Researcher: The target is RNA polymerase subunit sigma-24 from Polaribacter: MQQQADSNNFYKELMYKIKSADEAAFAVLYDRLWHRMYTLAFSLLKNKDLSKDLVQEVFVDFWVRRLEIENSNIEAYLIKATRFRVYKELRDDKFKKINIDFIDSLKAPHTNGVLEELQLKETETLIEKAINNLPKKRKQVFTLSRFTLLNNLEISQKLGISKRTVETQISLAIRSIKSEINY

The starting nanobody, numbered sequentially along its chain, is: QVQLVESGGGVVQPGRSLRLSCAASGSISDFHAIGWYRQAPGKQRELVASIYPNINLKNYADSVKGRFTISRDNSKNTMYLQMNSLKPEDTAVYYCYAGEFRSDSSGDGEFYDYWGQGTQVTVSS

This is the structural model for those sequences.
């Protein structure tokens, strides 16, 4: 019963020391949370080096900005920061895959080599503009669907809308994007 | 499988300096933590100084702050402990340490500790 209160006091005392530039306290925090944060990142990224780099970046950012952070639960803060950085990484990769799928669906005439590469880059630019032209709510739903690991139920819960509405918004977003790039 | 080799220990008078070196068989920038521990007779092994290479963080025991400086040369895979203003209570066997984080194919990870053989530092008049 006292163990959770003792754990909260431990991290609060660490944060107090860390804000005073106590490098030993930061080392304790780093050693204590490294494995858990790495495991979280790797479970989603499946890439050892990227996961190590991401966790490293989270800790460095935390240290640099320690005086700006007012959250007394630094354990939860660092876990959330790790998860957020993982989702950003997955979003960027998923977005590139969506662009490739849309390009394949265009059936555009192709020339060899360098010209195909230039047409691909132009198509990617058109896709990005089409996404940016989506109505605000539709863009939000589409972005969550394509750039996070959230399923439609989780998106519906996050945004406070029905699952059916999520499905409709995604479908309408895809149609709008295809219409703009086929033009 | 990682080998750590210390050098630089010896007998010195109080107030003098020594520099310890530790050569690693692998890249020291790849370790989670590297550093120096010491063990005096009848006492537990204790941290003296450490570097966390990925975040470039240095950490010192209170008893050596301002007197000892840890450093590294990544091109030589070597770390150093400059020990100034030595006191009799610094007398100990000094061990080079490296901690490696390894993950298996499933993504589970473990820390592995590597230790040098130790080098004696004696501060006596």
């Amino acid at each position: 019963m006292q163990q959770q209160a003792d754990s909260n006091n431990f991290y609060k005392e660490l944060m107090y020391k860390i804000k005073s530039a106590d490098e030993a306290a930061f080392a304790v925090l780093y050693d204590r949370l490294w494995h858990r944060m790495y495991t979280l990142a790797f479970s989603l990224l499946k890439n050892k080096d990227l996961s190590k780099d991401l966790v490293q970046e989270v800790f460095v950012d935390f240290w640099v900005r320690r005086l700006e952070i007012e959250n007394s639960n630094i354990e939860a803060y660092l876990i959330k920061a790790t998860r957020f950085r993982v989702y950003k990484e997955l979003r960027d990769d998923k977005f590139k895959k969506i662009n490739i799928d849309f390009i394949d669906s265009l059936k555009a005439p192709h020339t060899n080599g360098v010209l195909e590469e230039l047409q691909l880059k132009e198509t990617e630019t058109l896709i990005e503009k089409a996404i940016n032209n989506l109505p605000k709510k539709r863009k939000q739903v589409f972005t969550l669907s394509r750039f996070t690991l959230l399923n439609n139920l989780e998106i519906s819960q996050k945004l406070g809308i029905s699952k059916r509405t999520v499905e409709t918004q995604i479908s309408l977003a895809i149609r709008s994007i295809k219409s703009e790039i086929n033009y | 499988q990682v080998q750590l080799v210390e050098s630089g220990g010896g007998v010195v008078q109080p107030g003098r300096s020594l520099r310890l070196s530790c050569a690693a068989s692998g890249s020291i920038s790849d370790f989670h933590a590297i550093g120096w521990y010491r063990q005096a007779p009848g006492k537990q092994r204790e941290l003296v100084a450490s570097i966390y290479p990925n975040i470039n963080l240095k950490n010192y025991a209170d008893s050596v702050k301002g007197r000892f400086t840890i450093s590294r040369d990544n091109s030589k895979n070597t770390m150093y402990l400059q020990m100034n203003s030595l006191k009799p209570e610094d007398t100990a066997v000094y061990y080079c340490y490296a901690g490696e984080f390894r993950s298996d194919s499933s993504g589970d990870g473990e820390f592995y500790d590597y230790w040098g053989q130790g080098t004696q530092v004696t501060v006596s008049s």

Modeller: All structures and binding effects here come from computational prediction, not from experiments.

Researcher: What happens when the nanobody takes Tyr52Arg and Asn54Gly in CDR2, plus Ser103Asp in CDR3?

Modeller: That variant is predicted to bind better and becomes the parent. Arg52 lies against the target's Ala27 and Tyr30 as tyrosine did, but upgrades a hydrogen bond with Asp31 to a salt bridge. Gly54 gives up asparagine's backbone hydrogen bond to target Gln56. Asp103 keeps serine's hydrogen bond to target Tyr38 and rests against Lys48 instead of making a backbone hydrogen bond there. Complementary charges may help, though the substitutions share the credit.

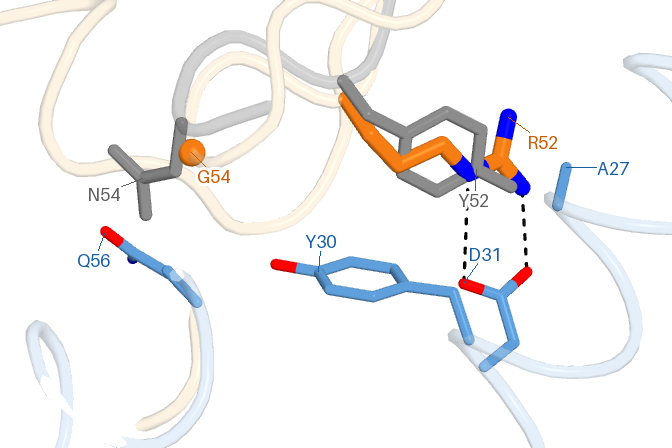
Tyr52Arg and Asn54Gly beside target Ala27, Tyr30, Asp31 and Gln56, with old side chains gray, new ones orange and target residues blue. Here and below, any dashes link polar atoms that lie close in one sampled model; some don't hold up in repeat predictions, and the text doesn't count them.

Researcher: And Ser105Gly, in CDR3?

Modeller: It is predicted to bind better, so it carries forward. Serine and glycine both only graze the target's Phe42, but the binder's Asp108 gains a hydrogen bond to target His35. Glycine's flexibility may let the loop settle differently.

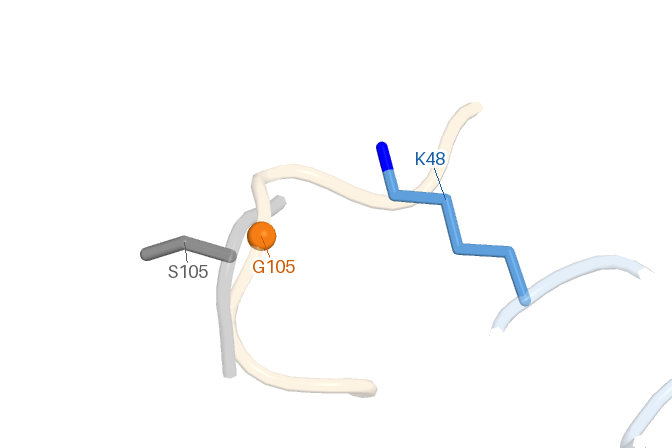
Ser105Gly near target Lys48.

Researcher: What about Ile55Phe in CDR2, with Gly107Tyr and Gly109Leu in CDR3?

Modeller: Predicted binding is far worse, and the parent stays. Ile55 nestles among the target's Phe26, Tyr30, Gln56 and Val60, Gly107 makes a backbone hydrogen bond to Thr39, and Gly109 brushes His35. The variant has no reliable placement. All three substitutions add bulk, so crowding is plausible, but none can be singled out.

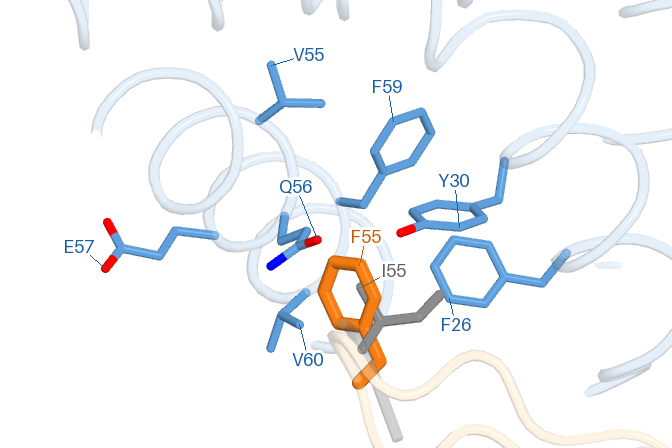
Ile55Phe laid onto the parent's pose, with target residues including Phe26, Tyr30, Gln56 and Val60.

Researcher: How does Gly107Ser fare alone?

Modeller: It is predicted to bind about the same and is not kept. The backbone hydrogen bond to target Thr39 gives way to faint contact with His35 and Thr39, while the binder's Phe101 and Asp103 lose their hold on target Tyr38. These losses leave the unchanged outcome unexplained.

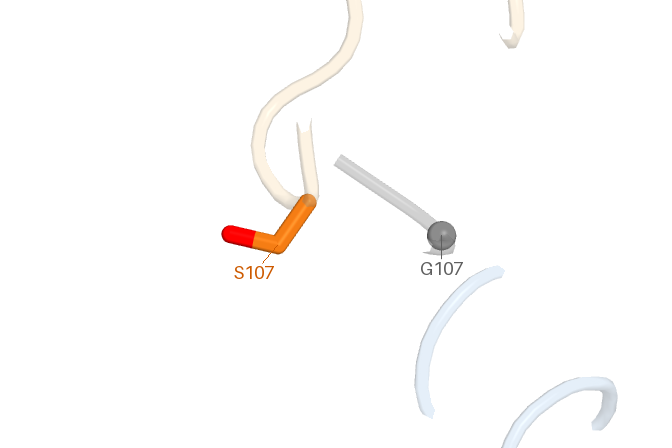
Gly107Ser, with the parent laid onto the new pose and no target residue close enough to draw.

Researcher: Suppose we take Asp103Arg.

Modeller: That is predicted to bind far worse, so aspartate remains. In the parent it hydrogen-bonds to the target's Tyr38 and leans on both Tyr38 and Lys48. With arginine, no dependable complex emerges. A long, positive side chain probably sits badly beside that lysine.

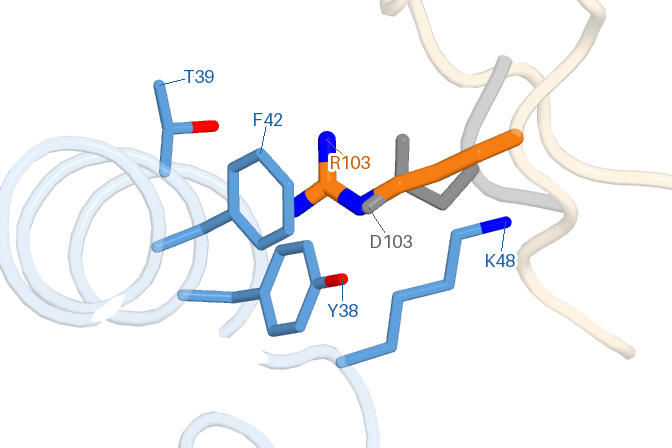
Asp103Arg laid onto the parent's pose, near target Tyr38, Thr39, Phe42 and Lys48.

Researcher: What do His32Asn in CDR1, Ile55Val and Asp108Gln do together?

Modeller: The combination is predicted to bind worse and is dropped. Asn32 still meets the target's Trp34, but lacks histidine's contact with Tyr30 and hydrogen bond to Asp31. The shorter Val55 reaches target Tyr30 and Val60, but no longer Phe26 or Gln56. Gln108 loses aspartate's hydrogen bond to target His35. Any of these losses could contribute.

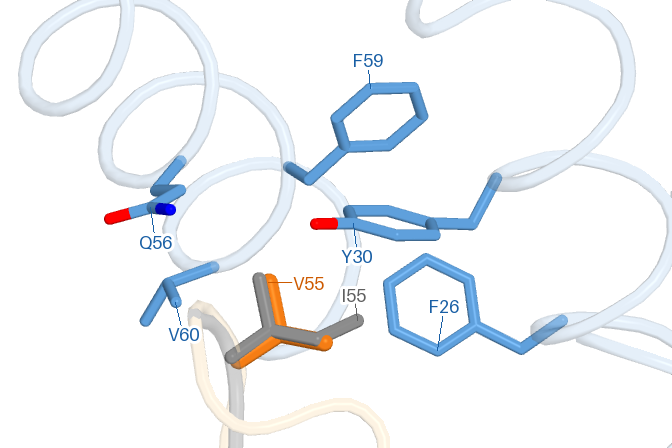
Ile55Val among target Phe26, Tyr30, Gln56, Phe59 and Val60.

Researcher: And Gly54Pro?

Modeller: Far worse binding is predicted, leaving the parent in place. Gly54 only skims the target's Tyr30 and Gln56, yet the proline variant cannot be positioned with confidence. Proline's ring restricts the backbone and may forbid a shape that CDR2 needs.

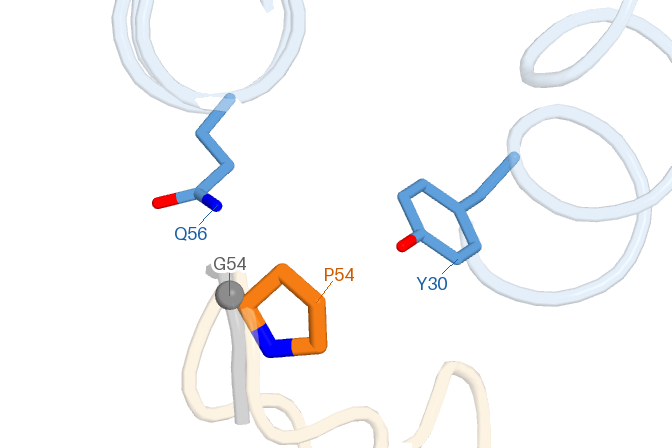
Gly54Pro beside target Tyr30 and Gln56.

Researcher: What does Phe31Leu do in CDR1?

Modeller: It is predicted to bind far better, making it the new parent. Neither side chain touches the target consistently, and the binder's Phe111 even loses contact with target His35. The contacts do not explain the gain. Leucine might alter how CDR1 sits, but that is conjecture.

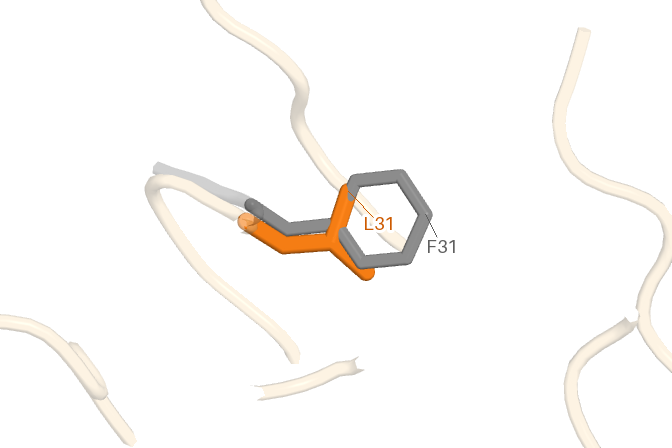
Phe31Leu, with no target residue close enough to draw.

Researcher: How about Arg52His?

Modeller: The variant is predicted to bind far worse, so arginine stays. His52 hardly reaches the target's Ala27, the Tyr30 contact and Asp31 salt bridge vanish, and the binder shifts. Histidine is shorter and mostly neutral. Since the starting tyrosine also reached Asp31, length probably matters as well as charge.

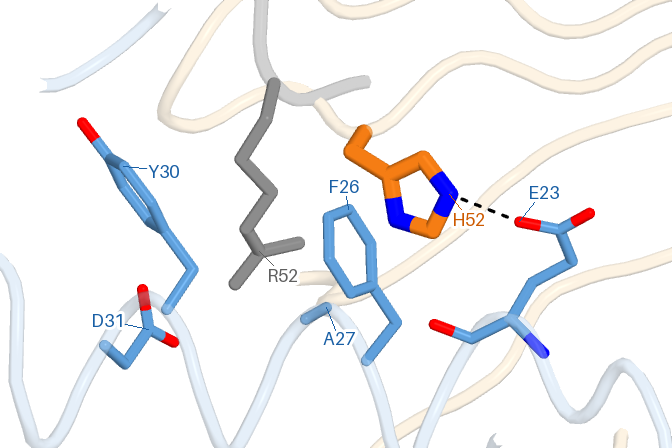
Arg52His near target Glu23, Phe26, Ala27, Tyr30 and Asp31.

Researcher: What if Arg52Leu, Phe101Leu and Gly109Leu come together?

Modeller: They are predicted to bind far worse and are discarded. No credible binding arrangement appears. Leucine cannot supply Arg52's salt bridge to target Asp31, and lacks the ring that Phe101 sets against Trp34, His35 and Tyr38. It might also disturb Gly109's backbone hydrogen bond to target His35. Their separate costs are unknown.

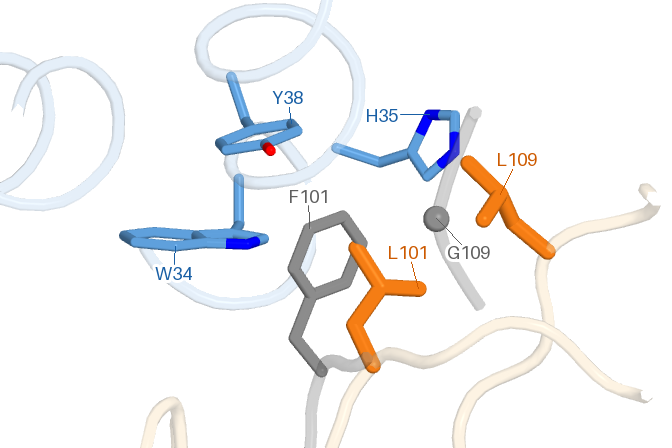
Phe101Leu and Gly109Leu laid onto the parent's pose, beside target Trp34, His35 and Tyr38.

Researcher: And Phe111Ala, in CDR3?

Modeller: Binding is predicted to be far worse, and phenylalanine is retained. Its ring rests on the target's Trp34, whereas alanine makes no lasting contact. The binder's Gly109 also loses its backbone hydrogen bond to target His35, suggesting that the ring both covers tryptophan and steadies the loop.

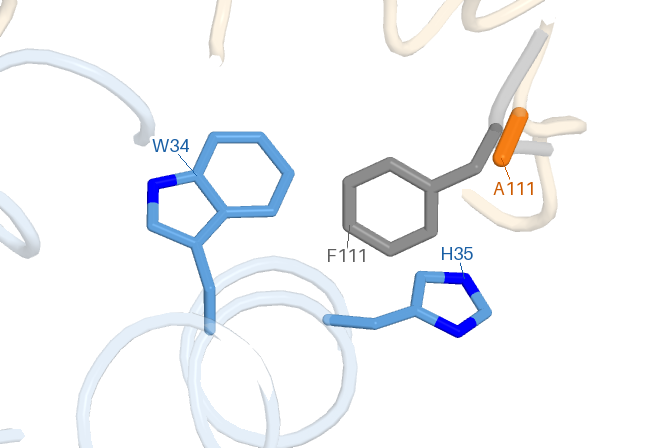
Phe111Ala beside target Trp34 and His35.

Researcher: What comes of Gly54Asp, Phe101Trp and Gly107Leu?

Modeller: This variant is predicted to bind far worse, so the parent stands. Its position on the target is unresolved. In the parent, both glycines make only glancing contact, with Gly107 near target Tyr38, Thr39 and Phe42, while Phe101 lies on Trp34, His35 and Tyr38. Added bulk or lost flexibility could be responsible, but the effects cannot be separated.

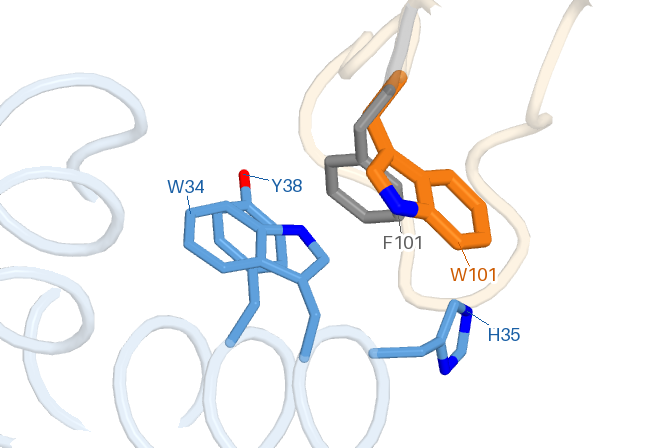
Phe101Trp laid onto the parent's pose, beside target Trp34, His35 and Tyr38.

Researcher: And Phe101Trp with Asn59Thr in CDR2 and Asp103Gly?

Modeller: Predicted binding is essentially unchanged, and the variant is not adopted. Thr59 keeps the target's Glu23 but loses Ala24, and Trp101 keeps Trp34 and His35 but loses Tyr38. Gly103 merely brushes target Lys48, without aspartate's hydrogen bonds to it and Tyr38. The binder's Asp30 and Gly109 lose backbone hydrogen bonds to target Lys52 and His35, and its Phe111 leaves Trp34. The contacts do not show what compensates, but Trp101 and Gly103 are tolerated in this combination.

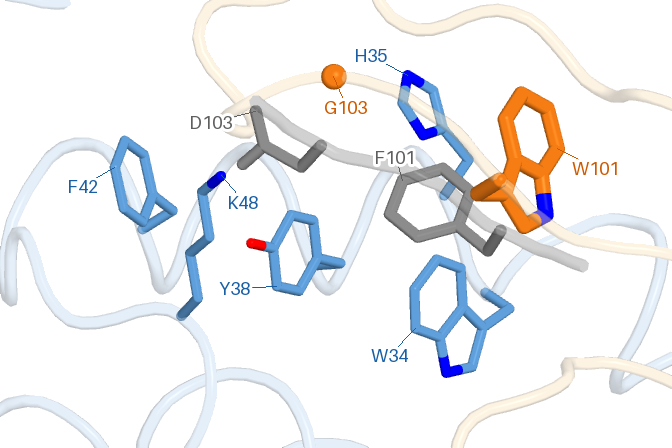
Phe101Trp and Asp103Gly near target Trp34, His35, Tyr38, Phe42 and Lys48.

Researcher: What about Asp103Pro?

Modeller: It is predicted to bind far worse and is set aside. No trustworthy complex remains to replace the one with Asp103 against target Tyr38 and Lys48. Because glycine is tolerated here alongside other substitutions, proline's rigid backbone and missing amide hydrogen seem likelier causes than the lost acid alone.

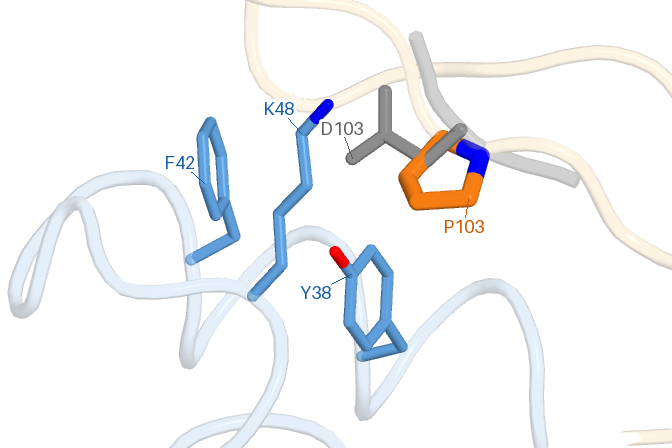
Asp103Pro near target Tyr38, Phe42 and Lys48.

Researcher: And Gly54Asn, restoring the starting residue?

Modeller: The reversal is predicted to bind far worse, so glycine stays. Asn54 regains its backbone hydrogen bond to target Gln56, and the binder's Phe111 again meets target His35. However, binder Asp30, Asp103 and Gly109 lose their backbone hydrogen bonds to target Lys52, Lys48 and His35, respectively. One local bond seems to come at the expense of the wider fit.

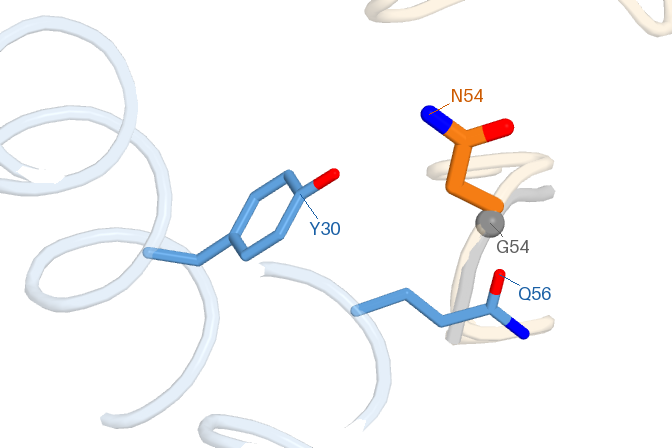
Gly54Asn beside target Tyr30 and Gln56.

Researcher: Which design comes out best overall?

Modeller: The parent carrying Phe31Leu, Tyr52Arg, Asn54Gly, Ser103Asp and Ser105Gly. It is predicted to bind far better than the starting nanobody, with a confidently modelled interface.

Its sequence is: QVQLVESGGGVVQPGRSLRLSCAASGSISDLHAIGWYRQAPGKQRELVASIRPGINLKNYADSVKGRFTISRDNSKNTMYLQMNSLKPEDTAVYYCYAGEFRDDGSGDGEFYDYWGQGTQVTVSS

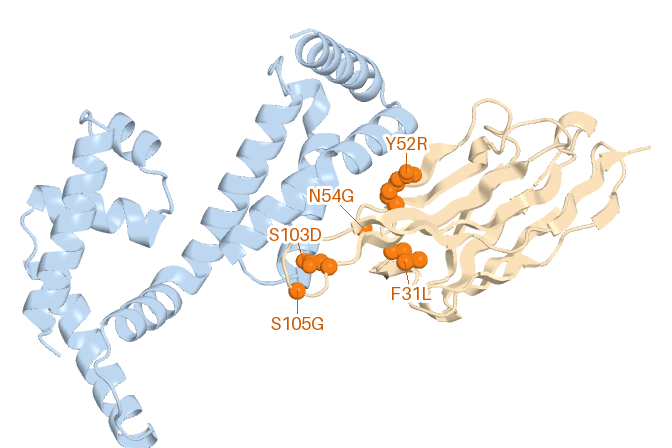
The final complex, with the target pale blue, the binder pale orange and side chains that differ from the start as orange spheres.

Researcher: So what does this target want from a binder?

Modeller: The predictions favor a binder that covers its exposed helical aromatics and pairs with nearby charges. Around target Tyr30 and Asp31, that means a long, positive Arg52 and the hydrogen-bonding ring of His32. The binder's hydrophobic Ile55 and Leu57 cover target Phe26 and its neighbors, with Asn59 at the edge by Glu23 and Ala24.

Around target Trp34, His35 and Tyr38, they favor aromatic rings at binder positions 101 and 111, with the single substitution at 111 giving the clearer evidence. Asp103 suits target Tyr38 and Lys48, though it may be replaceable. Backbone hydrogen bonds from the binder's Asp30 and Gly109 complete the interface.

They also favor Leu31, Gly54 and Gly105, despite little or no direct contact. They disfavor histidine at 52, proline or asparagine at 54, arginine or proline at 103, and alanine at 111. Bulky residues at 107 and 109 look risky too, although they appear only in combinations.